The target is a polyhydroxyalkanoic acid system family protein from Rhodoblastus. Its binding site spans helices, a strand and adjoining loops, mixing nonpolar side chains with lysines and histidines.

Target sequence: MGQIVSVDVKHSLGAEEAKRRVQAGIEAMKEKYGEQLSVLQVDWSDMHADVVVGAMGHSLKGAFDFLPDCVRVSLELPWILAMIADKAKSLIAHKTENMLLLPPPPKA

The binder is an antibody Fv with this starting sequence: VH: QVQLVQSGAEVKKPGSSVKVSCKASGYTEFTIDSHWVRQAPGQGLEWIGYIDLIKGETEYNQKFKDKATITADESTNTAYMELSSLRSEDTAVYYCARQALLPFYWGQGTLVTVSS VL: DIQMTQSPSTLSASVGDRVTITCSASSSVNGVHWYQQKPGKAPKLLIYTTSNLQSGVPARFSGSGSGTEFTLTISSLQPDDFATYYCHQFLSTPWTFGQGTKVEVK

In silico complex, binder last:
Amino acid sequence: MGQIVSVDVKHSLGAEEAKRRVQAGIEAMKEKYGEQLSVLQVDWSDMHADVVVGAMGHSLKGAFDFLPDCVRVSLELPWILAMIADKAKSLIAHKTENMLLLPPPPKA
Amino acid sequence: QVQLVQSGAEVKKPGSSVKVSCKASGYTEFTIDSHWVRQAPGQGLEWIGYIDLIKGETEYNQKFKDKATITADESTNTAYMELSSLRSEDTAVYYCARQALLPFYWGQGTLVTVSS
Amino acid sequence: DIQMTQSPSTLSASVGDRVTITCSASSSVNGVHWYQQKPGKAPKLLIYTTSNLQSGVPARFSGSGSGTEFTLTISSLQPDDFATYYCHQFLSTPWTFGQGTKVEVK
Repeated sequence: MGQIVSVDVKHSLGAEEAKRRVQAGIEAMKEKYGEQLSVLQVDWSDMHADVVVGAMGHSLKGAFDFLPDCVRVSLELPWILAMIADKAKSLIAHKTENMLLLPPPPKA
Repeated sequence: QVQLVQSGAEVKKPGSSVKVSCKASGYTEFTIDSHWVRQAPGQGLEWIGYIDLIKGETEYNQKFKDKATITADESTNTAYMELSSLRSEDTAVYYCARQALLPFYWGQGTLVTVSS
Repeated sequence: DIQMTQSPSTLSASVGDRVTITCSASSSVNGVHWYQQKPGKAPKLLIYTTSNLQSGVPARFSGSGSGTEFTLTISSLQPDDFATYYCHQFLSTPWTFGQGTKVEVK
């Protein structure tokens, strides 16, 4: 068991468009890094996704919840990494914000 | 994997400055911080400071606060450390290291030699 | 600042020996990293956060401890293990390292 770190990344896109942009971001990451990602499993269901990322000899579990006005991003941190929980929140927020920016809608 | 490649060795005169680069390649998506550590000849490891790659903020060991300036360029995945007012005591191997969500990655080191 | 003190500073050992290196912190820390360094090379991460073996590091290396006392153990020393070892605290800045333990051939 680990601790869950979670952040809400606000948007004005609506849940469906937010989901599409996150999906596109994940596919772009797969293409950019290719086989360097030993595991990248994303299980899509409705407005939720479960994610497992394996890289650098380790794997991490996360999730997205696609809400009308935000994307809720969570990451399960092993207890031994509790000291970097705030930095981990900043990282996942930053990555999710970037995915939601491309391409920008005609109006926010 | 992440690889960190540093700029080449430098020979400098007292009073001058030097800027060491550290280029990251490979899977850099989850790197969080870029750190600098020095090792004087025959000595142990001494932390200089870091830059938060997400927020752009820096923090320095008090000993190096007026000596070192750490910057980063996200577009080139490169961190920099500039050392000013060099003295012979600044002769050391300078390492960059990157903190990811999991372990560190270290550059190969840059020897900076300060002599007249 | 948190001081890290390693013991011993130098250790003479033979291939096959069990080697134990200790690291004491001046105040409680959340864990330590352990590095191996050979002359002219960058430090190599062996153990992160006290007891977690880095990928690609032989299973003969292990780490333990908590609070102020930490240990790196090599269960059966191999020729490749003659090197200098450092512990590293990362609870607070400035990050500090132990002064090093040189493991040399007897």

Binder residues are marked HC (heavy chain) or LC (light chain) and numbered sequentially along each chain; unmarked residues belong to the target. All structures and changes in binding described here are predictions, not measurements. Each trial modifies the current lead, initially the starting design.

Trial 1 changes HC Tyr27 to Val and HC Glu29 to Tyr. The original tyrosine lies against Tyr33, Leu37 and Ala55, while the glutamate hydrogen-bonds to Tyr33 and forms a salt bridge with Lys95. Predicted binding goes down. The variant cannot be placed reliably on the target, and neither substitution can be blamed alone.

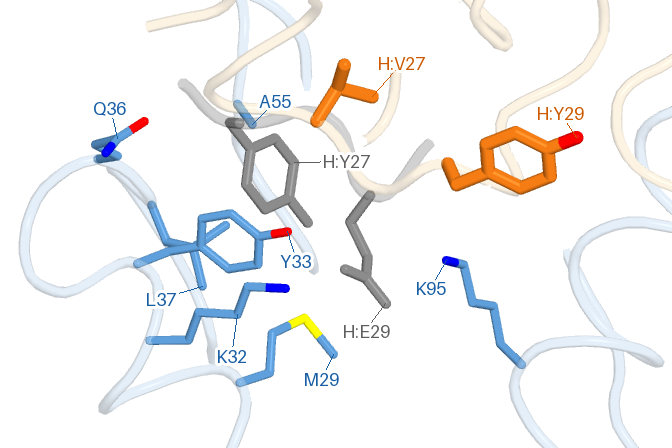
HC Tyr27 to Val and HC Glu29 to Tyr are overlaid on the earlier pose, with old side chains gray, new ones orange, and target residues, including Tyr33, Leu37 and Lys95, blue. Throughout, dashed lines are the polar contacts of just the one model drawn; some don't hold up in repeat predictions, and the text doesn't count them.

Trial 2 changes HC Ile32, which rests against Lys87 and Leu91, to Tyr. Introducing the ring is expected to leave binding about the same. It retains Lys87 but gives up Leu91, and HC Leu101 loses Leu60.

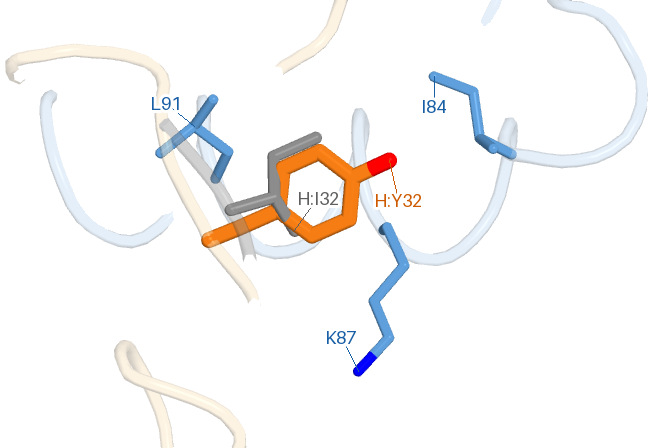
HC Ile32 to Tyr is shown with Ile84, Lys87 and Leu91.

In trial 3, HC Thr31, which grazes Leu91, becomes Lys. This yields a looser predicted binder, with no dependable bound structure. The added positive charge may be unwelcome near a helix bearing Lys87 and Lys95.

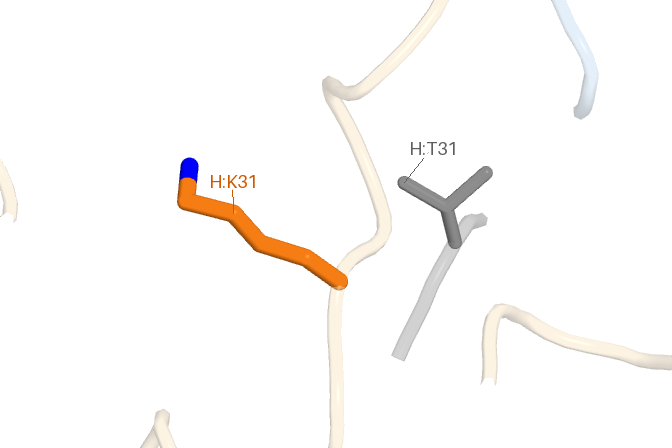
HC Thr31 to Lys is shown, with no target residue close enough to draw.

Trial 4 changes HC Leu102, which contacts His58 and Leu81, to Tyr. The modelled hold is essentially unchanged. The tyrosine keeps only Leu81, so its extra bulk appears to offer nothing.

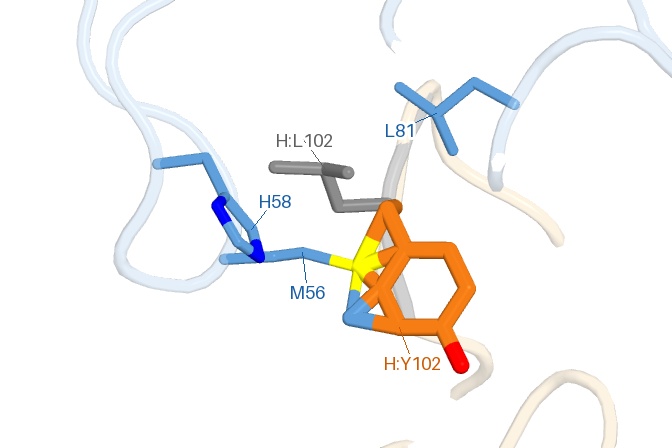
HC Leu102 to Tyr appears beside Met56, His58 and Leu81.

Trial 5 changes HC Tyr27 to Asn, removing the ring from Tyr33, Leu37 and Ala55. The predicted effect is a looser hold. The new contacts are uncertain, but a polar amide may suit this largely nonpolar patch poorly.

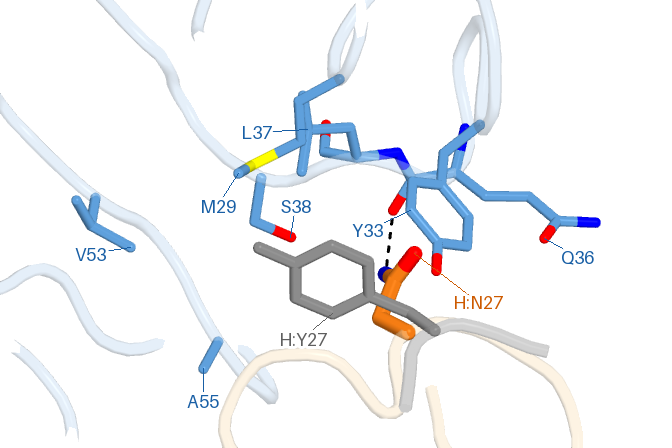
HC Tyr27 to Asn is shown with Tyr33, Gln36, Leu37 and Ala55.

Trial 6 pairs HC Asp33 to Trp with HC Ile54 to His. The aspartate forms a salt bridge with Lys87, and the isoleucine lies along Ser90, Leu91 and His94. Computed binding goes down, and no reliable placement emerges. Losing the charge pair, disturbing the helix contact, or both could be responsible.

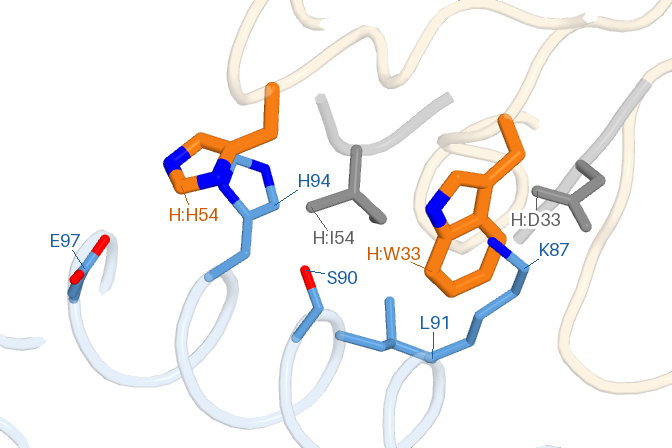
HC Asp33 to Trp and HC Ile54 to His appear with Lys87, Ser90, Leu91 and His94.

Trial 7 changes HC Tyr27 to Ala. Besides its ring contacts, the tyrosine makes a backbone hydrogen bond to Gln36. Introducing alanine is predicted to leave binding intact. That bond survives, and HC Phe30 gains Leu37 while losing Leu91; HC Tyr105 loses Met56. The phenylalanine may partly cover for the missing ring.

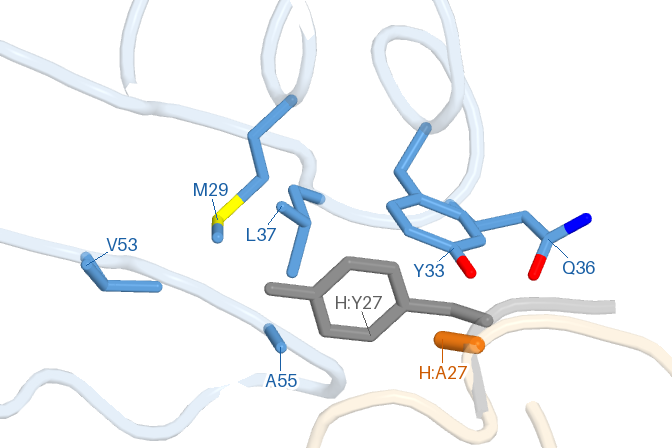
HC Tyr27 to Ala is shown with Tyr33, Gln36 and Leu37.

In trial 8, HC Ile32, against Lys87 and Leu91, becomes Trp. The substitution yields a looser predicted binder whose position is uncertain. The double ring is plausibly too large for the space beside this helix.

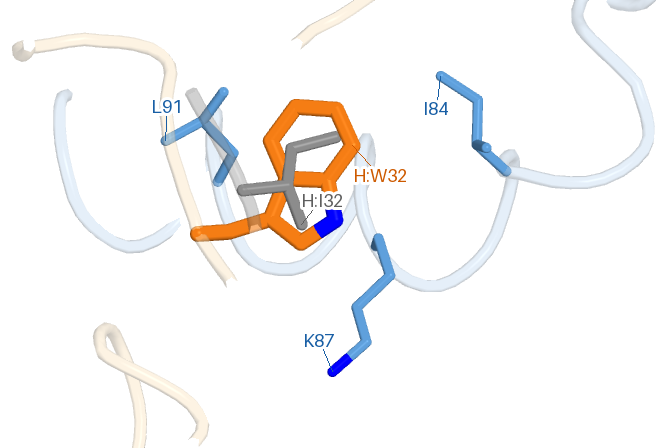
HC Ile32 to Trp appears beside Ile84, Lys87 and Leu91.

Trial 9 changes HC Tyr27, on the patch formed by Tyr33, Leu37 and Ala55, to Trp. The computed hold is about the same. Tryptophan reproduces these contacts and the backbone bond to Gln36, suggesting a roomy site. HC Tyr50 gains a hydrogen bond to Lys87 without evident benefit.

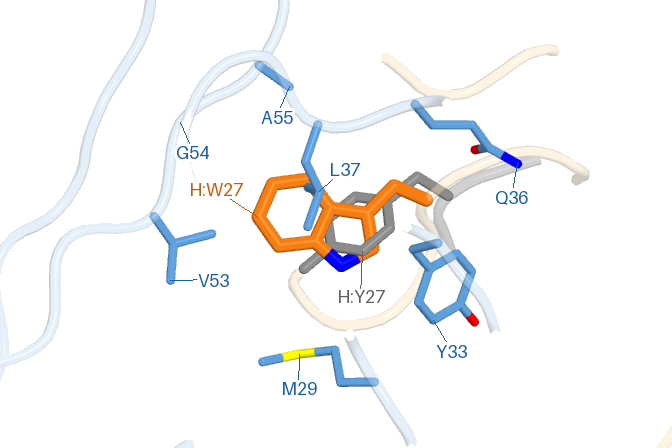
HC Tyr27 to Trp is shown with Tyr33, Gln36, Leu37 and Ala55.

Trial 10 changes HC Phe30, which contacts Val53 and Leu91, to Ile. The predicted hold is neither tighter nor looser. Isoleucine only brushes Met56 and Leu91, and HC Glu29 loses its backbone hydrogen bond to Lys95. The contacts do not explain why these losses are tolerated.

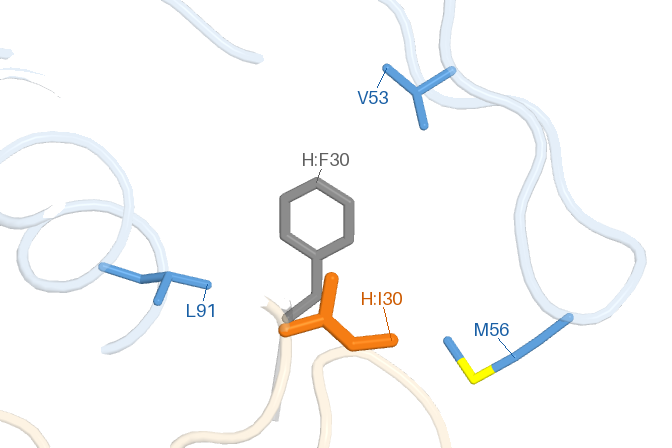
HC Phe30 to Ile appears with Val53, Met56 and Leu91.

In trial 11, LC Asn30, at the edge of Met83, becomes Gln. Predicted binding stays put. The longer side chain settles against Met83, but a polar amide probably gains little from methionine.

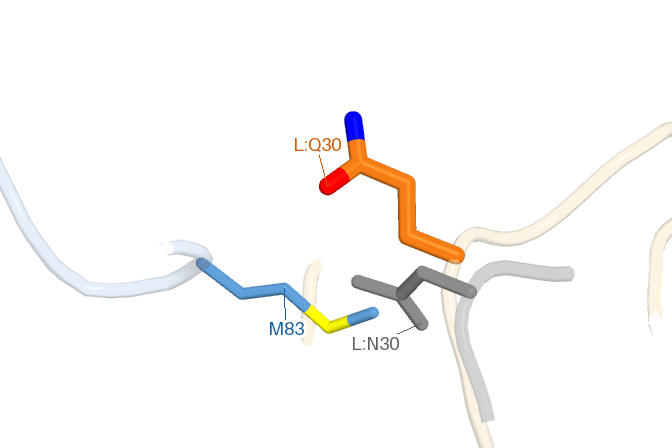
LC Asn30 to Gln is shown beside Met83.

Trial 12 combines HC Gly26 to Glu with HC Leu102 to Met. The glycine skims Tyr33 and Gln36, and the leucine contacts His58 and Leu81. Introducing the pair is expected to lower binding. Without a trustworthy bound structure, the cause remains unresolved.

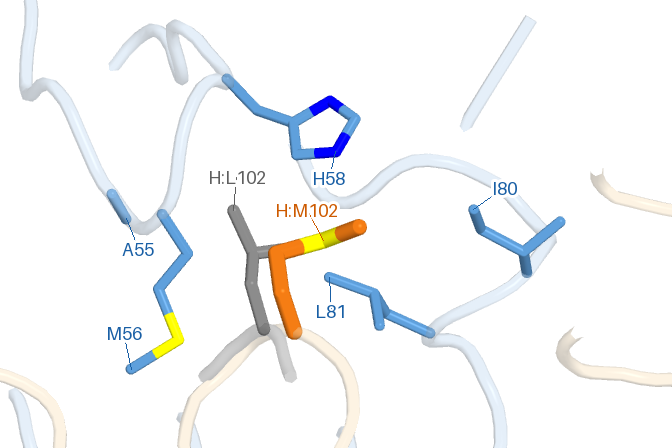
HC Leu102 to Met appears with Met56, His58, Ile80 and Leu81.

Trial 13 changes HC Thr31, in marginal contact with Leu91, to Asp. This yields a tighter predicted binder, which replaces the starting design as the current lead. Aspartate also only grazes Leu91, so direct contacts do not explain the gain. Since lysine here had the opposite effect, longer-range attraction to Lys87 and Lys95 is a reasonable inference.

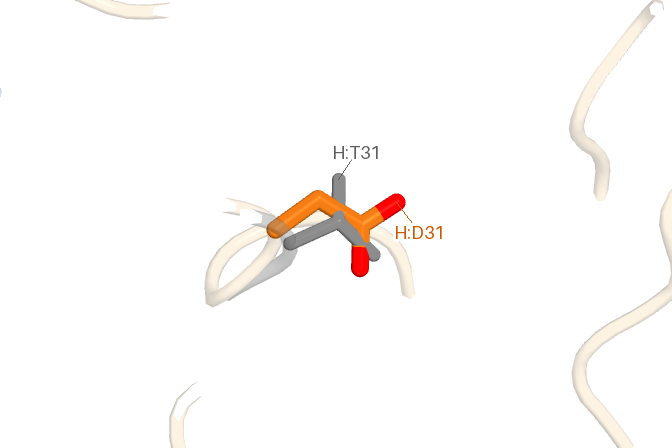
HC Thr31 to Asp is shown, with no target residue near enough to include.

Trial 14 changes HC Glu29, the polar partner of Tyr33 and Lys95, to Leu. The modelled hold is essentially unchanged, and the glutamate stays. Leucine lies against Met29, Tyr33 and Lys95 and keeps the backbone bond to Lys95, so nonpolar contact may offset the lost salt bridge and side-chain hydrogen bond.

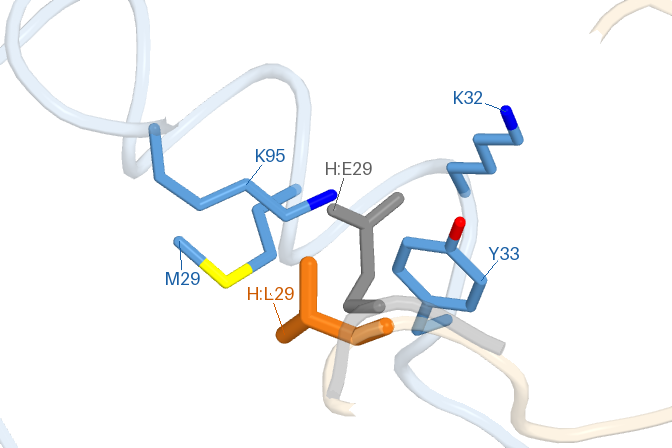
HC Glu29 to Leu appears with Met29, Tyr33 and Lys95.

Trial 15 combines HC Gly26 to Arg with HC Ile32 to Trp. In the current lead, the glycine skims Tyr33 and Gln36, and the isoleucine contacts Lys87. The predicted effect is a far looser hold, with no reliable placement. This tryptophan was already unfavorable alone; the arginine may add strain or unwanted positive charge.

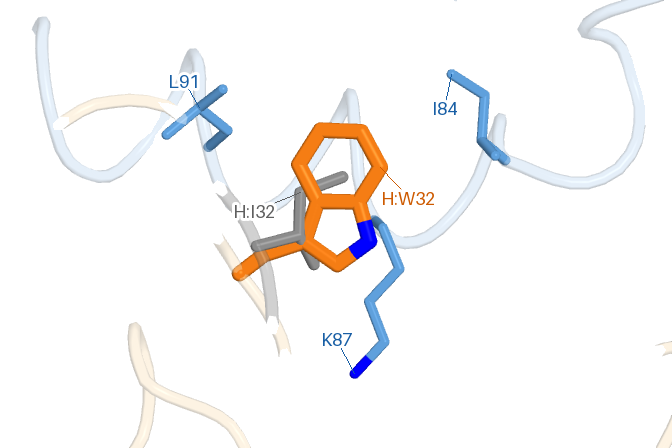
HC Ile32 to Trp is shown with Ile84, Lys87 and Leu91.

In trial 16, HC Thr28, which lightly touches Tyr33, becomes Met. Predicted binding goes down. Methionine finds no stable partner, and HC Tyr27 loses its backbone bond to Gln36, suggesting that the threonine helps shape this loop.

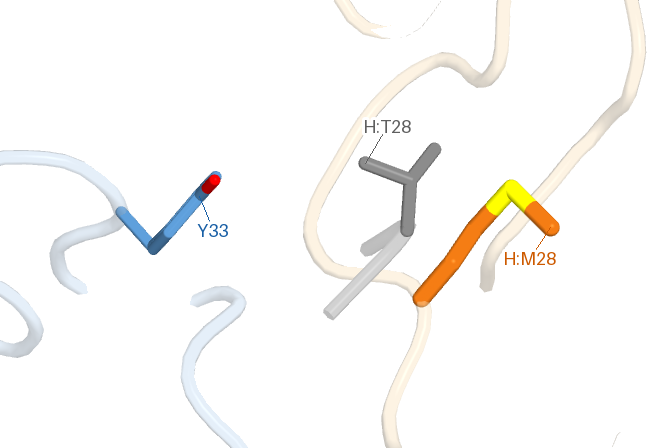
HC Thr28 to Met appears beside Tyr33.

Trial 17 pairs HC Ile32 to Tyr with HC Pro103 to Leu. The isoleucine contacts Lys87, while the proline scarcely reaches His58. Introducing both is predicted to raise binding, and the variant becomes the current lead. The tyrosine meets Ile84 and Lys87, and the new leucine meets Met56, as does HC Leu101. HC Phe30 trades Leu91 for Ala55 and HC Glu74 hydrogen-bonds to His94, although some packing against Lys87 and Ala88 is lost. Better coverage of Met56 may explain the gain, but the tyrosine was neutral only in an earlier background and the leucine is untested alone, so credit belongs to the pair.

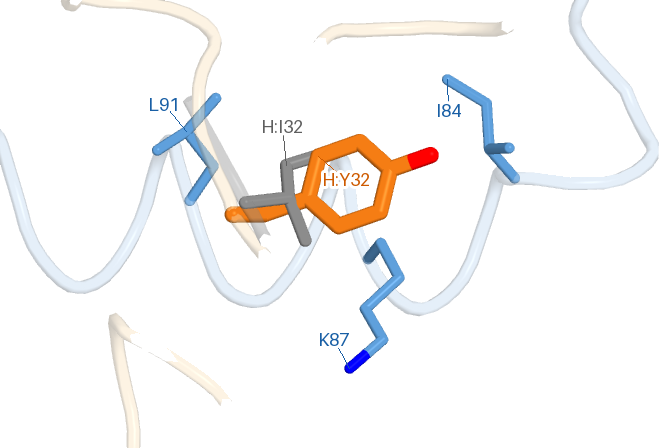
HC Ile32 to Tyr is shown with Ile84, Lys87 and Leu91.

Trial 18 changes LC Phe90, now only brushing Met83, to Trp. The predicted hold tightens greatly, and the substitution is kept. Tryptophan lies against both Met83 and Ile84, so its larger ring probably covers this nonpolar loop more fully. Elsewhere, HC Tyr27 gains contact with Gln36 and a hydrogen bond to the Ser38 backbone, and HC Phe30 also reaches Ser38.

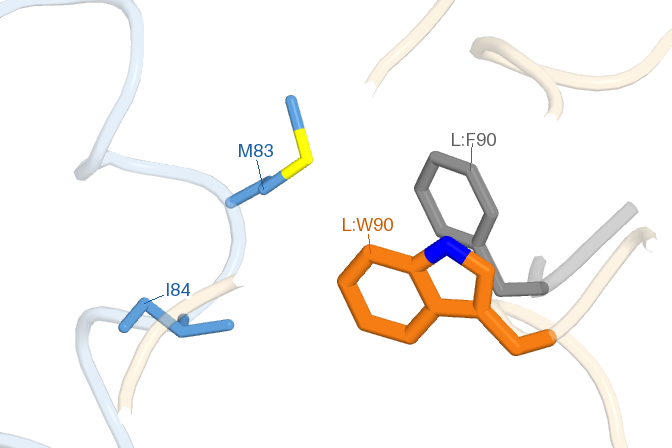
LC Phe90 to Trp appears with Met83 and Ile84.

The best design overall carries HC Asp31, HC Tyr32, HC Leu103 and LC Trp90, and is predicted to bind far better than the start, in a confidently modelled complex.

Final sequence: VH: QVQLVQSGAEVKKPGSSVKVSCKASGYTEFDYDSHWVRQAPGQGLEWIGYIDLIKGETEYNQKFKDKATITADESTNTAYMELSSLRSEDTAVYYCARQALLLFYWGQGTLVTVSS VL: DIQMTQSPSTLSASVGDRVTITCSASSSVNGVHWYQQKPGKAPKLLIYTTSNLQSGVPARFSGSGSGTEFTLTISSLQPDDFATYYCHQWLSTPWTFGQGTKVEVK

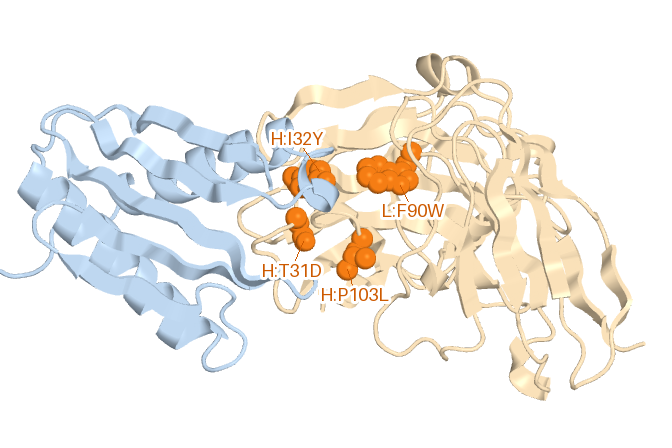
The final complex is shown with the target pale blue, the binder pale orange and the side chains that differ from the start as orange spheres.

Against this target, the predictions favor nonpolar coverage of the loops: LC Trp90 on Met83 and Ile84, HC Tyr32 on Ile84 and the nearby Lys87, and leucines at HC 101 to 103 around Met56. Toward the lysine-bearing helix they favor negative charge, with HC Asp33 and HC Asp52 pairing with Lys87 and HC Asp31 apparently acting at a distance, while HC Ile54 rests along the same helix. Other contact positions allow more latitude: HC 27 accepts Tyr, Trp or Ala, HC 29 Glu or Leu, and HC 30 Phe or Ile.

The predictions disfavor Asn at HC 27, Met at HC 28, Lys at HC 31 and Trp at HC 32. Replacements of HC Gly26, HC Asp33 and HC Ile54 appear only in unfavorable pairs, as do HC Val27 and HC Tyr29, so the case against each is less certain. Added bulk is favored chiefly where it reaches nonpolar target surface that the binder has left poorly covered.